# A nanobody against a bacterial DUF433 domain-containing protein

The site on this bacterial DUF433 domain-containing protein posed a problem of mixed chemistry. Its helices exposed aliphatic side chains and a tyrosine among acidic, basic and polar groups, so a binder had to cover the nonpolar surface while leaving the nearby charges solvated or hydrogen-bonded.

Target sequence: MVTTGSGSELIVRKPRVQGGEPVIRGTRVPVRSIVIATQEYDGDLARVAHAFTIDEAAVRAALAYYERHTADIDRSIWEHEQAALS

Starting nanobody (VHH): QVQLQESGGGLVQAGGSLRLSCAASGHTSSLYAMGWFRQAPGKEREFVGAINLILGSTSYADSVKDRFTISRDNAKNTVYLEMNNLKPEDTAVYYCAASKTLVVKGMREGNVAYWGQGTQVTVSS

Modelled complex:
């Protein structure tokens, strides 16, 4: 079995979780959902954390991941929005 | 709104240092990034650098990397641009910019929600 390289990473990809999208470790919560919610809750990270039943450290990890993988996450957001419209 | 007030501009000799400040006031809760653009006479306004107000991460234009540093105060209402080893080509009007985007890497004018009025920096040779 293969784990993440650092073993302590809060953001992981698993083949059968959310189609391989990056998620919060131990959950099915995708990084894209955290990005969307952060904007919807006007930057209130405590409210984001509460909404997904995760701690703020996980919210911050998702936002940091987004900074490093912006194009990938933006495409995921766009694709998810297109699927909802069709 | 949000009001942005720059200060700290002036005349400095090449090789010198200068520190700009930008204070944000008003409805600042939805700002996720603050930073600086500059415009030299006859040129288009260009990105200088920005700081993510949530994460504290920074991004800089290549032309100022390793010479300029962006930081913020504890209340996250004031952002600073510390400019070192200044060159004549750094002469420009420096504009504070604030954004509602969650990323600072690759920030463009189209991402900017609020602009300051600008402060002149002149570097003499």
């Amino acid at each position: 079995m293969v784990t993440t390289g650092s073993g302590s990473e809060l953001i992981v990809r698993k083949p059968r979780v959310q189609g391989g999208e990056p998620v919060i470790r131990g959950t099915r919560v995708p990084v894209r959902s955290i990005v969307i919610a952060t904007q919807e809750y006007d930057g209130d990270l405590a409210r984001v954390a509460h909404a997904f039943t995760i701690d703020e450290a996980a919210v911050r990890a998702a936002l940091a991941y987004y900074e490093r993988h912006t194009a990938d996450i933006d495409r995921s957001i766009w694709e998810h929005e297109q699927a909802a419209l069709s | 709104q949000v009001q942005l007030q720059e200060s700290g501009g002036g005349l400095v000799q090449a090789g010198g240092s200068l520190r700009l400040s930008c204070a944000a006031s008003g409805h600042t809760s939805s700002l996720y990034a603050m930073g600086w653009f500059r415009q030299a006479p006859g040129k288009e306004r260009e990105f200088v650098g920005a700081i993510n107000l949530i994460l504290g991460s920074t991004s800089y234009a290549d032309s100022v990397k390793d010479r300029f540093t962006i930081s913020r105060d504890n209340a996250k209402n004031t952002v600073y641009l510390e400019m070192n080893n200044l060159k004549p080509e750094d002469t420009a009007v420096y504009y504070c910019a604030a954004s509602k985007t969650l990323v600072v890497k690759g920030m463009r004018e189209g991402n900017v929600a609020y602009w300051g009025q600008g402060t002149q920096v002149t570097v003499s040779s």

All structures and binding effects were computed, not measured. Residues were numbered sequentially along each chain, without an antibody numbering scheme. Each design was built on and compared with the baseline, the best design up to that point.

## The aliphatic residues of CDR2 and CDR3

The predicted affinity conferred by p.Ile54Ala/p.Leu55Ile/p.Leu102Phe trailed that of the starting baseline by a wide margin. In CDR2, Ile54 had rested against target Leu45 and made a backbone hydrogen bond to Arg60, while binder Leu55 covered target Arg60, Leu63, Ala64 and Glu67. In CDR3, Leu102 had sat among target Val35, Thr38, Gln39 and Tyr66. The variant could not be placed reliably. All three replacements were nonpolar, which suggested a problem of shape, though no single edit could be blamed.

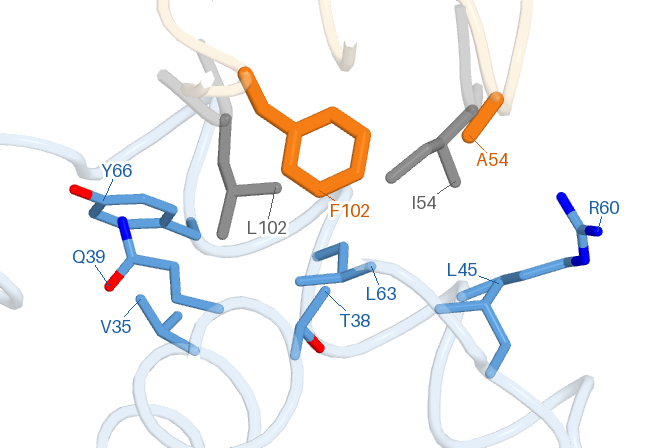
Edits p.Leu102Phe and p.Ile54Ala laid onto the baseline pose, with old side chains gray, new ones orange and target residues, including Val35, Leu45, Arg60 and Tyr66, blue. The close-ups each come from a single predicted structure, whose polar contacts are dashed; the discussion ignores those that don't recur across predictions.

In the presence of p.Val104Leu, modelled binding appeared greatly diminished. This CDR3 valine had only grazed target Glu67, and with the longer leucine no dependable binding mode emerged. So slight a contact did not explain so large a loss.

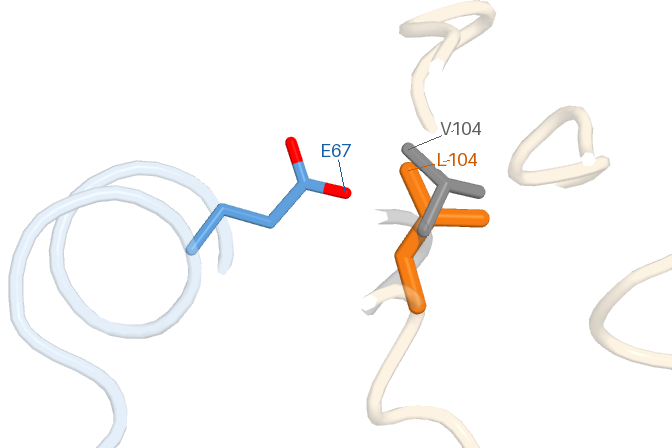
Edit p.Val104Leu beside target Glu67.

## The aromatic residue of CDR1

For the p.Tyr32Phe variant, the predicted affinity improved. Binder Tyr32 had lain against target Gln39 and Asp42, and phenylalanine kept both contacts while adding Gly43 in the same loop as Asp42. Removing a hydroxyl that had no hydrogen-bond partner on the target may have made the ring cheaper to bury. This design became the baseline.

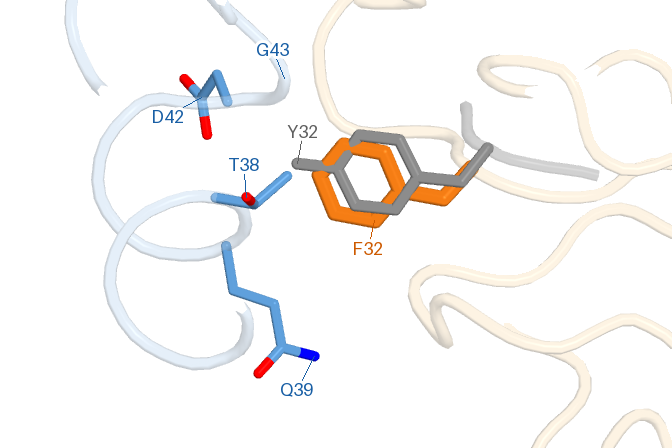
Edit p.Tyr32Phe with target Thr38, Gln39, Asp42 and Gly43.

## Around target Glu67

With p.Ser57Gln in CDR2, computed binding went down sharply. The serine had hydrogen-bonded to target Glu67, whereas the variant had no convincing placement. Glutamine can also donate a hydrogen bond, so its extra length was the likelier difficulty.

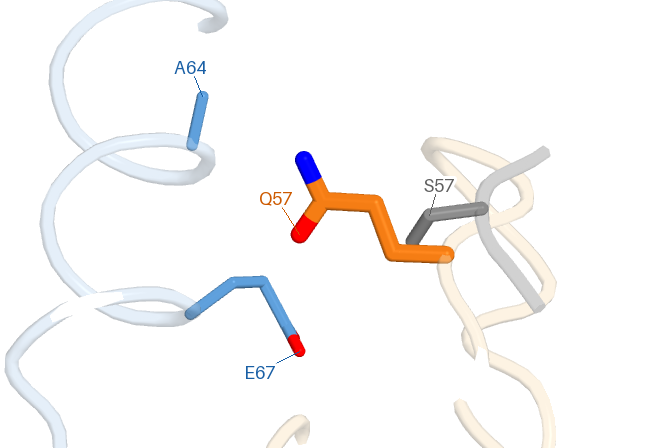
Edit p.Ser57Gln near target Ala64 and Glu67.

When p.Val104His was put into CDR3, predicted affinity fell steeply. Histidine exchanged the valine's glancing contact with target Glu67 for packing against Thr70. Elsewhere, binder Phe32 gained target Thr38, and binder Leu102 lost target Gln39. The bulkier ring may have shifted the seating of the loops at a cost that the new contacts did not repay.

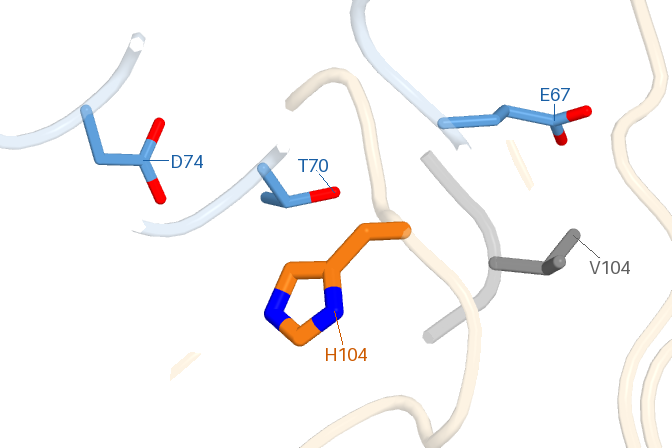
Edit p.Val104His with target Glu67, Thr70 and Asp74, the old binder laid onto the new pose.

The affinity expected from p.Leu55Thr lagged far behind that of the baseline. The CDR2 leucine had spanned target Arg60, Leu63, Ala64 and Glu67, and no reliable complex was obtained without it. Short, polar and branched near the backbone, threonine probably could not cover that helical face.

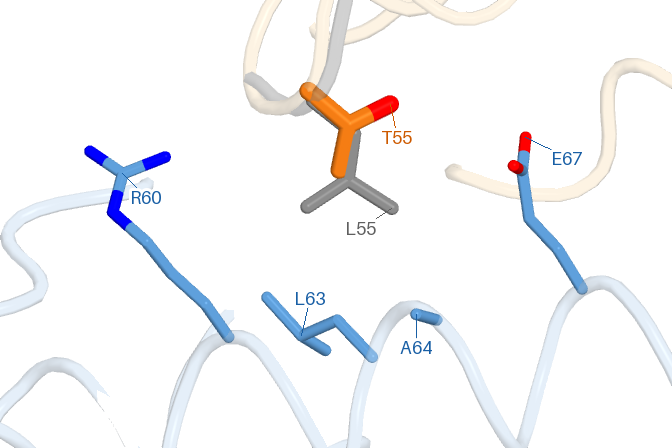
Edit p.Leu55Thr laid onto the baseline pose, facing target Arg60, Leu63, Ala64 and Glu67.

## CDR1 and the target loop at Asp42

With p.Ser29Asn present, modelled binding appeared enhanced. The CDR1 serine had scarcely reached target Asp42, while asparagine packed against it. A somewhat larger, neutral polar group plausibly suited this acidic edge, although no hydrogen bond was seen. The edit joined p.Tyr32Phe in the baseline.

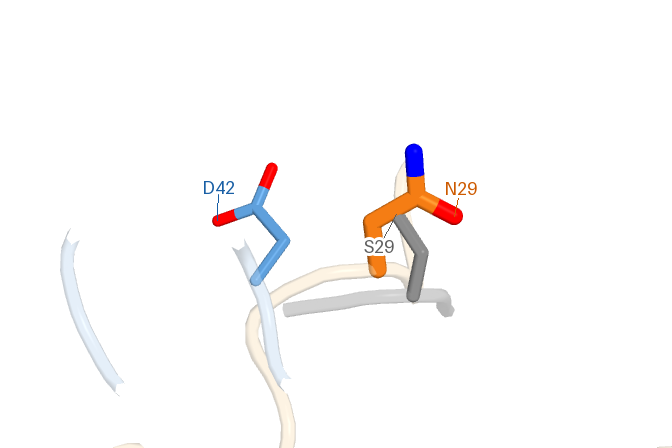
Edit p.Ser29Asn beside target Asp42.

For the p.Phe32Leu variant, predicted affinity held roughly steady. In this baseline the ring touched target Gln39 and Asp42, of which leucine kept only Gln39. Binder Leu102 gained a backbone hydrogen bond to that glutamine, but binder Val103 lost target Tyr66, Glu67 and Thr70. An aromatic ring thus seemed dispensable at position 32 when another nonpolar group replaced it. The edit was not carried forward.

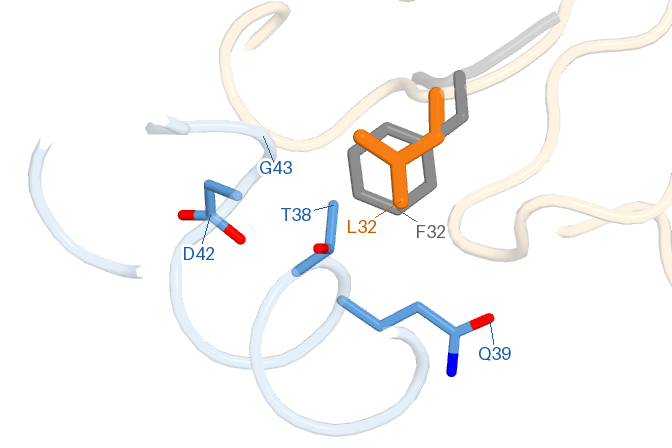
Edit p.Phe32Leu with target Thr38, Gln39, Asp42 and Gly43.

Making p.Ser30Lys/p.Phe32Leu/p.Ser57Asp sent computed binding far down. Binder Ser30 had brushed target Asp42, binder Phe32 had covered target Gln39 and Asp42, and binder Ser57 had bonded to target Glu67. The variant's placement was too uncertain to assign contacts. Since Leu32 alone had been tolerated, suspicion fell on the new charges, particularly an aspartate facing a glutamate, but neither was isolated.

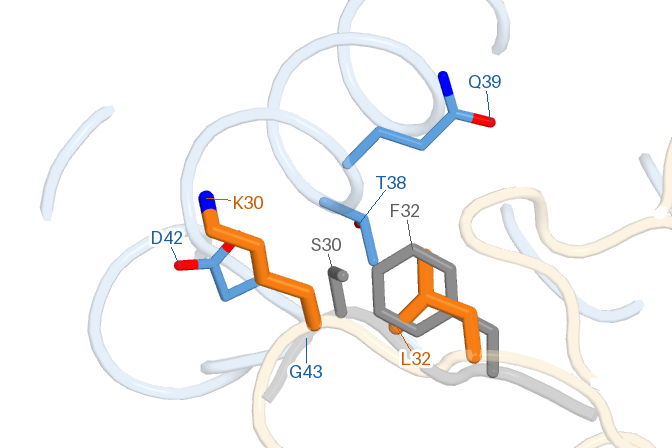
Edits p.Phe32Leu and p.Ser30Lys near target Gln39, Asp42 and Gly43.

## The helices beneath CDR2 and CDR3

When p.Ser57Glu was introduced, predicted affinity fell. The serine's hydrogen bond gave way to a negative charge close to target Glu67. Binder Leu55 lost target Arg60 and Glu67, while binder Val104 and Lys105 gained backbone hydrogen bonds to that glutamate. Repulsion probably contributed, but neutral glutamine had caused a larger drop, so charge could not be the whole explanation at this position.

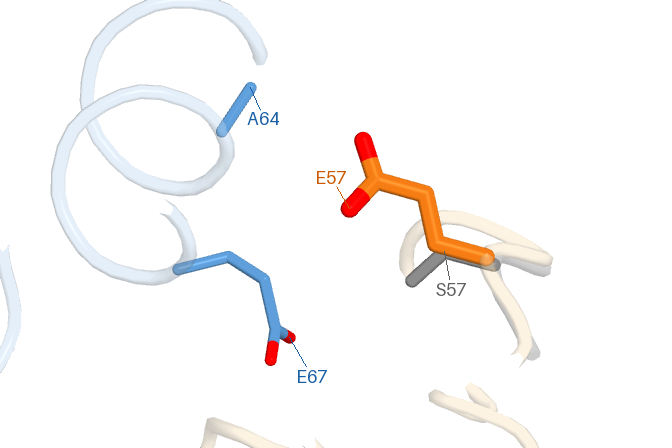
Edit p.Ser57Glu near target Ala64 and Glu67.

The modelled affinity conferred by p.Leu102Met was far below the baseline's. Methionine retained target Thr38 and Tyr66 and reached Leu63, but gave up Val35 and Gln39. Binder Ile54 and Leu55 also lost their hold on target Arg60, and binder Val103 left target Glu67. The branched leucine apparently fitted between the helices in a way that a flexible, unbranched chain did not.

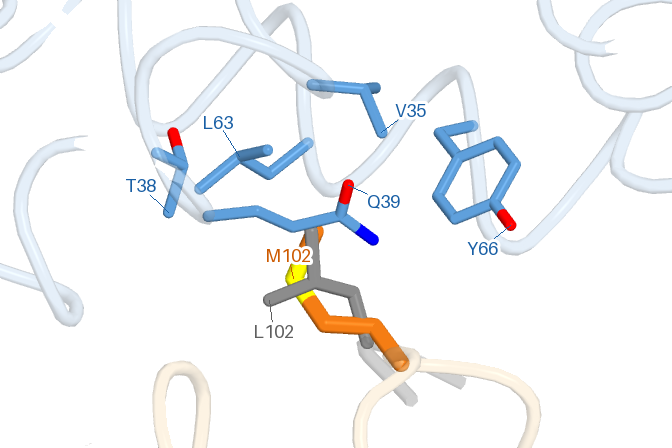
Edit p.Leu102Met among target Val35, Thr38, Gln39, Leu63 and Tyr66.

## The surface at target Gln39 and Asp42

In the presence of p.Phe32Arg, predicted binding appeared much weaker. The CDR1 ring had lain on target Gln39 and Asp42, and the arginine variant found no well-defined position. The nearby aspartate offered a possible salt bridge, but the cost of desolvating arginine may have outweighed it.

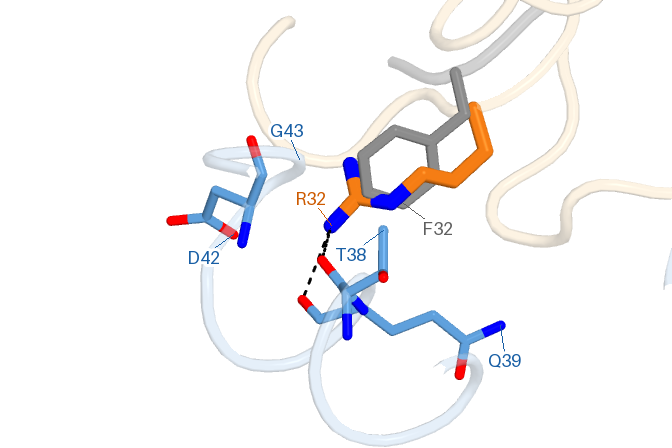
Edit p.Phe32Arg with target Thr38, Gln39, Asp42 and Gly43.

For the p.Phe32Asp variant, computed affinity declined heavily. A short carboxylate replaced the ring that had covered target Gln39 and Asp42, and no trustworthy complex resulted. Repulsion from Asp42 was possible, but losses with both signs of charge pointed to a broader need for uncharged packing surface.

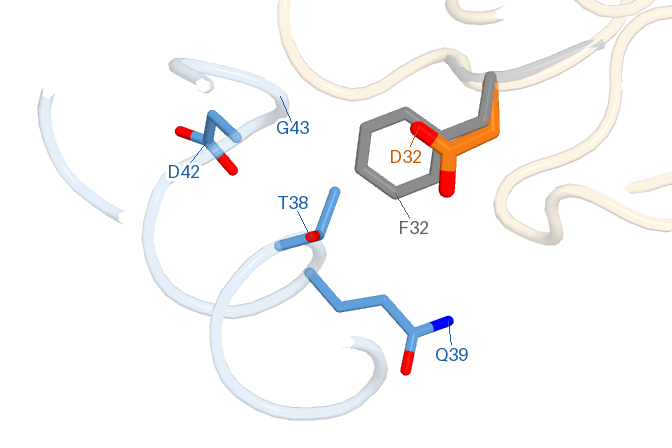
Edit p.Phe32Asp laid onto the baseline pose, near target Gln39, Asp42 and Gly43.

## CDR3 along the target helix

Once p.Thr101Gln/p.Val104Leu/p.Gly106His was made in CDR3, predicted binding went up. Binder Thr101 had skimmed target Gln39, and glutamine made no lasting contact. Binder Leu104 packed against target Glu67 and formed a backbone hydrogen bond to it, where valine had hardly touched. Binder His106, replacing a glycine with no stable partner, lay on target Thr70 and hydrogen-bonded to Asp74. Binder Lys105 also reached Thr70. In exchange, binder Leu55 lost target Arg60 and Glu67, and binder Ser57 lost its hydrogen bond.

The interface seemed to have shifted toward CDR3. Because p.Val104Leu alone had been very damaging in the starting design, its effect probably depended on the surrounding sequence, and no edit could be credited separately. All three entered the baseline.

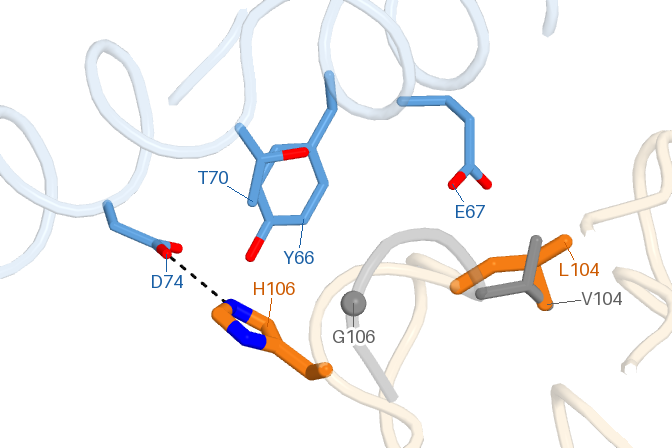
Edits p.Gly106His and p.Val104Leu with target Tyr66, Glu67, Thr70 and Asp74, the old binder laid onto the new pose.

## The CDR2 tip and the CDR1 edge

When p.Leu55His was put into the binder, expected affinity dropped sharply. The leucine had by then rested only on target Leu63 and Ala64, yet the variant could not be positioned with confidence. A polar, flat imidazole was presumably a poor match for those aliphatic side chains.

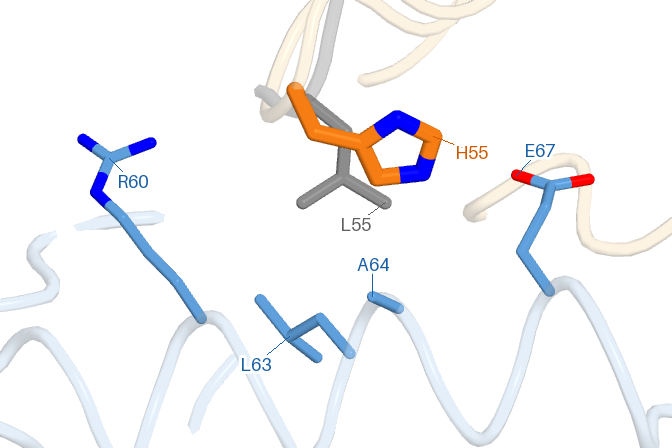
Edit p.Leu55His laid onto the baseline pose, facing target Arg60, Leu63, Ala64 and Glu67.

The predicted affinity conferred by p.Asn29Gly/p.Ser30Pro/p.Leu55Tyr fell far short of the baseline's. Binder Asn29 and Ser30 had only lightly touched target Asp42 in this baseline, and binder Leu55 had covered target Leu63 and Ala64. No credible binding mode remained. Tyrosine may have been too bulky, and glycine and proline may have reshaped CDR1, but the effects could not be separated.

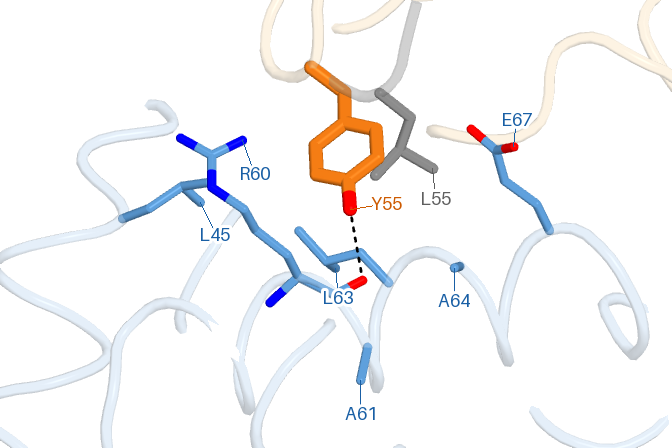
Edit p.Leu55Tyr among target Leu45, Arg60, Leu63, Ala64 and Glu67.

## The interface as a whole

The best design carried p.Ser29Asn/p.Tyr32Phe/p.Thr101Gln/p.Val104Leu/p.Gly106His. It was predicted to bind far better than the starting nanobody, and its interface was modelled with confidence.

Final sequence: QVQLQESGGGLVQAGGSLRLSCAASGHTNSLFAMGWFRQAPGKEREFVGAINLILGSTSYADSVKDRFTISRDNAKNTVYLEMNNLKPEDTAVYYCAASKQLVLKHMREGNVAYWGQGTQVTVSS

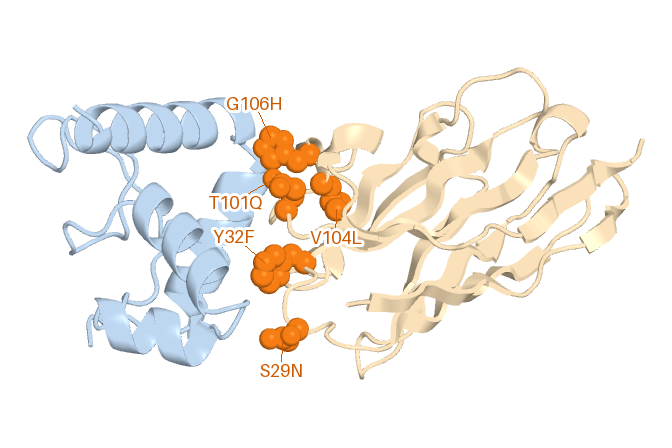
The final complex, with the target pale blue, the binder pale orange and side chains that differ from the start as orange spheres.

The predictions favored a nonpolar centre built on two binder leucines: Leu102 against target Val35, Thr38, Gln39 and Tyr66, and Leu55 against target Leu63 and Ala64. Binder Ile54 and Val103 flanked them, on target Leu63 and Tyr66 respectively. Binder position 32 did best with a nonpolar side chain, phenylalanine or about equally leucine, against target Gln39.

Around that centre, the favored design supplied hydrogen bonds. Binder Asn52, Leu104 and Lys105 engaged target Glu67, the latter two in bonds involving backbone, and binder His106 engaged target Asp74. Backbone bonds also linked binder Ile54 to target Arg60 and binder Lys100 to target Gln39. Asparagine was preferred to serine at binder position 29, and a small serine to the alternatives at 57. The predictions argued against charge at 32, longer or acidic side chains at 57, polar replacements at 55, methionine at 102, and enlarging 104 without accompanying changes.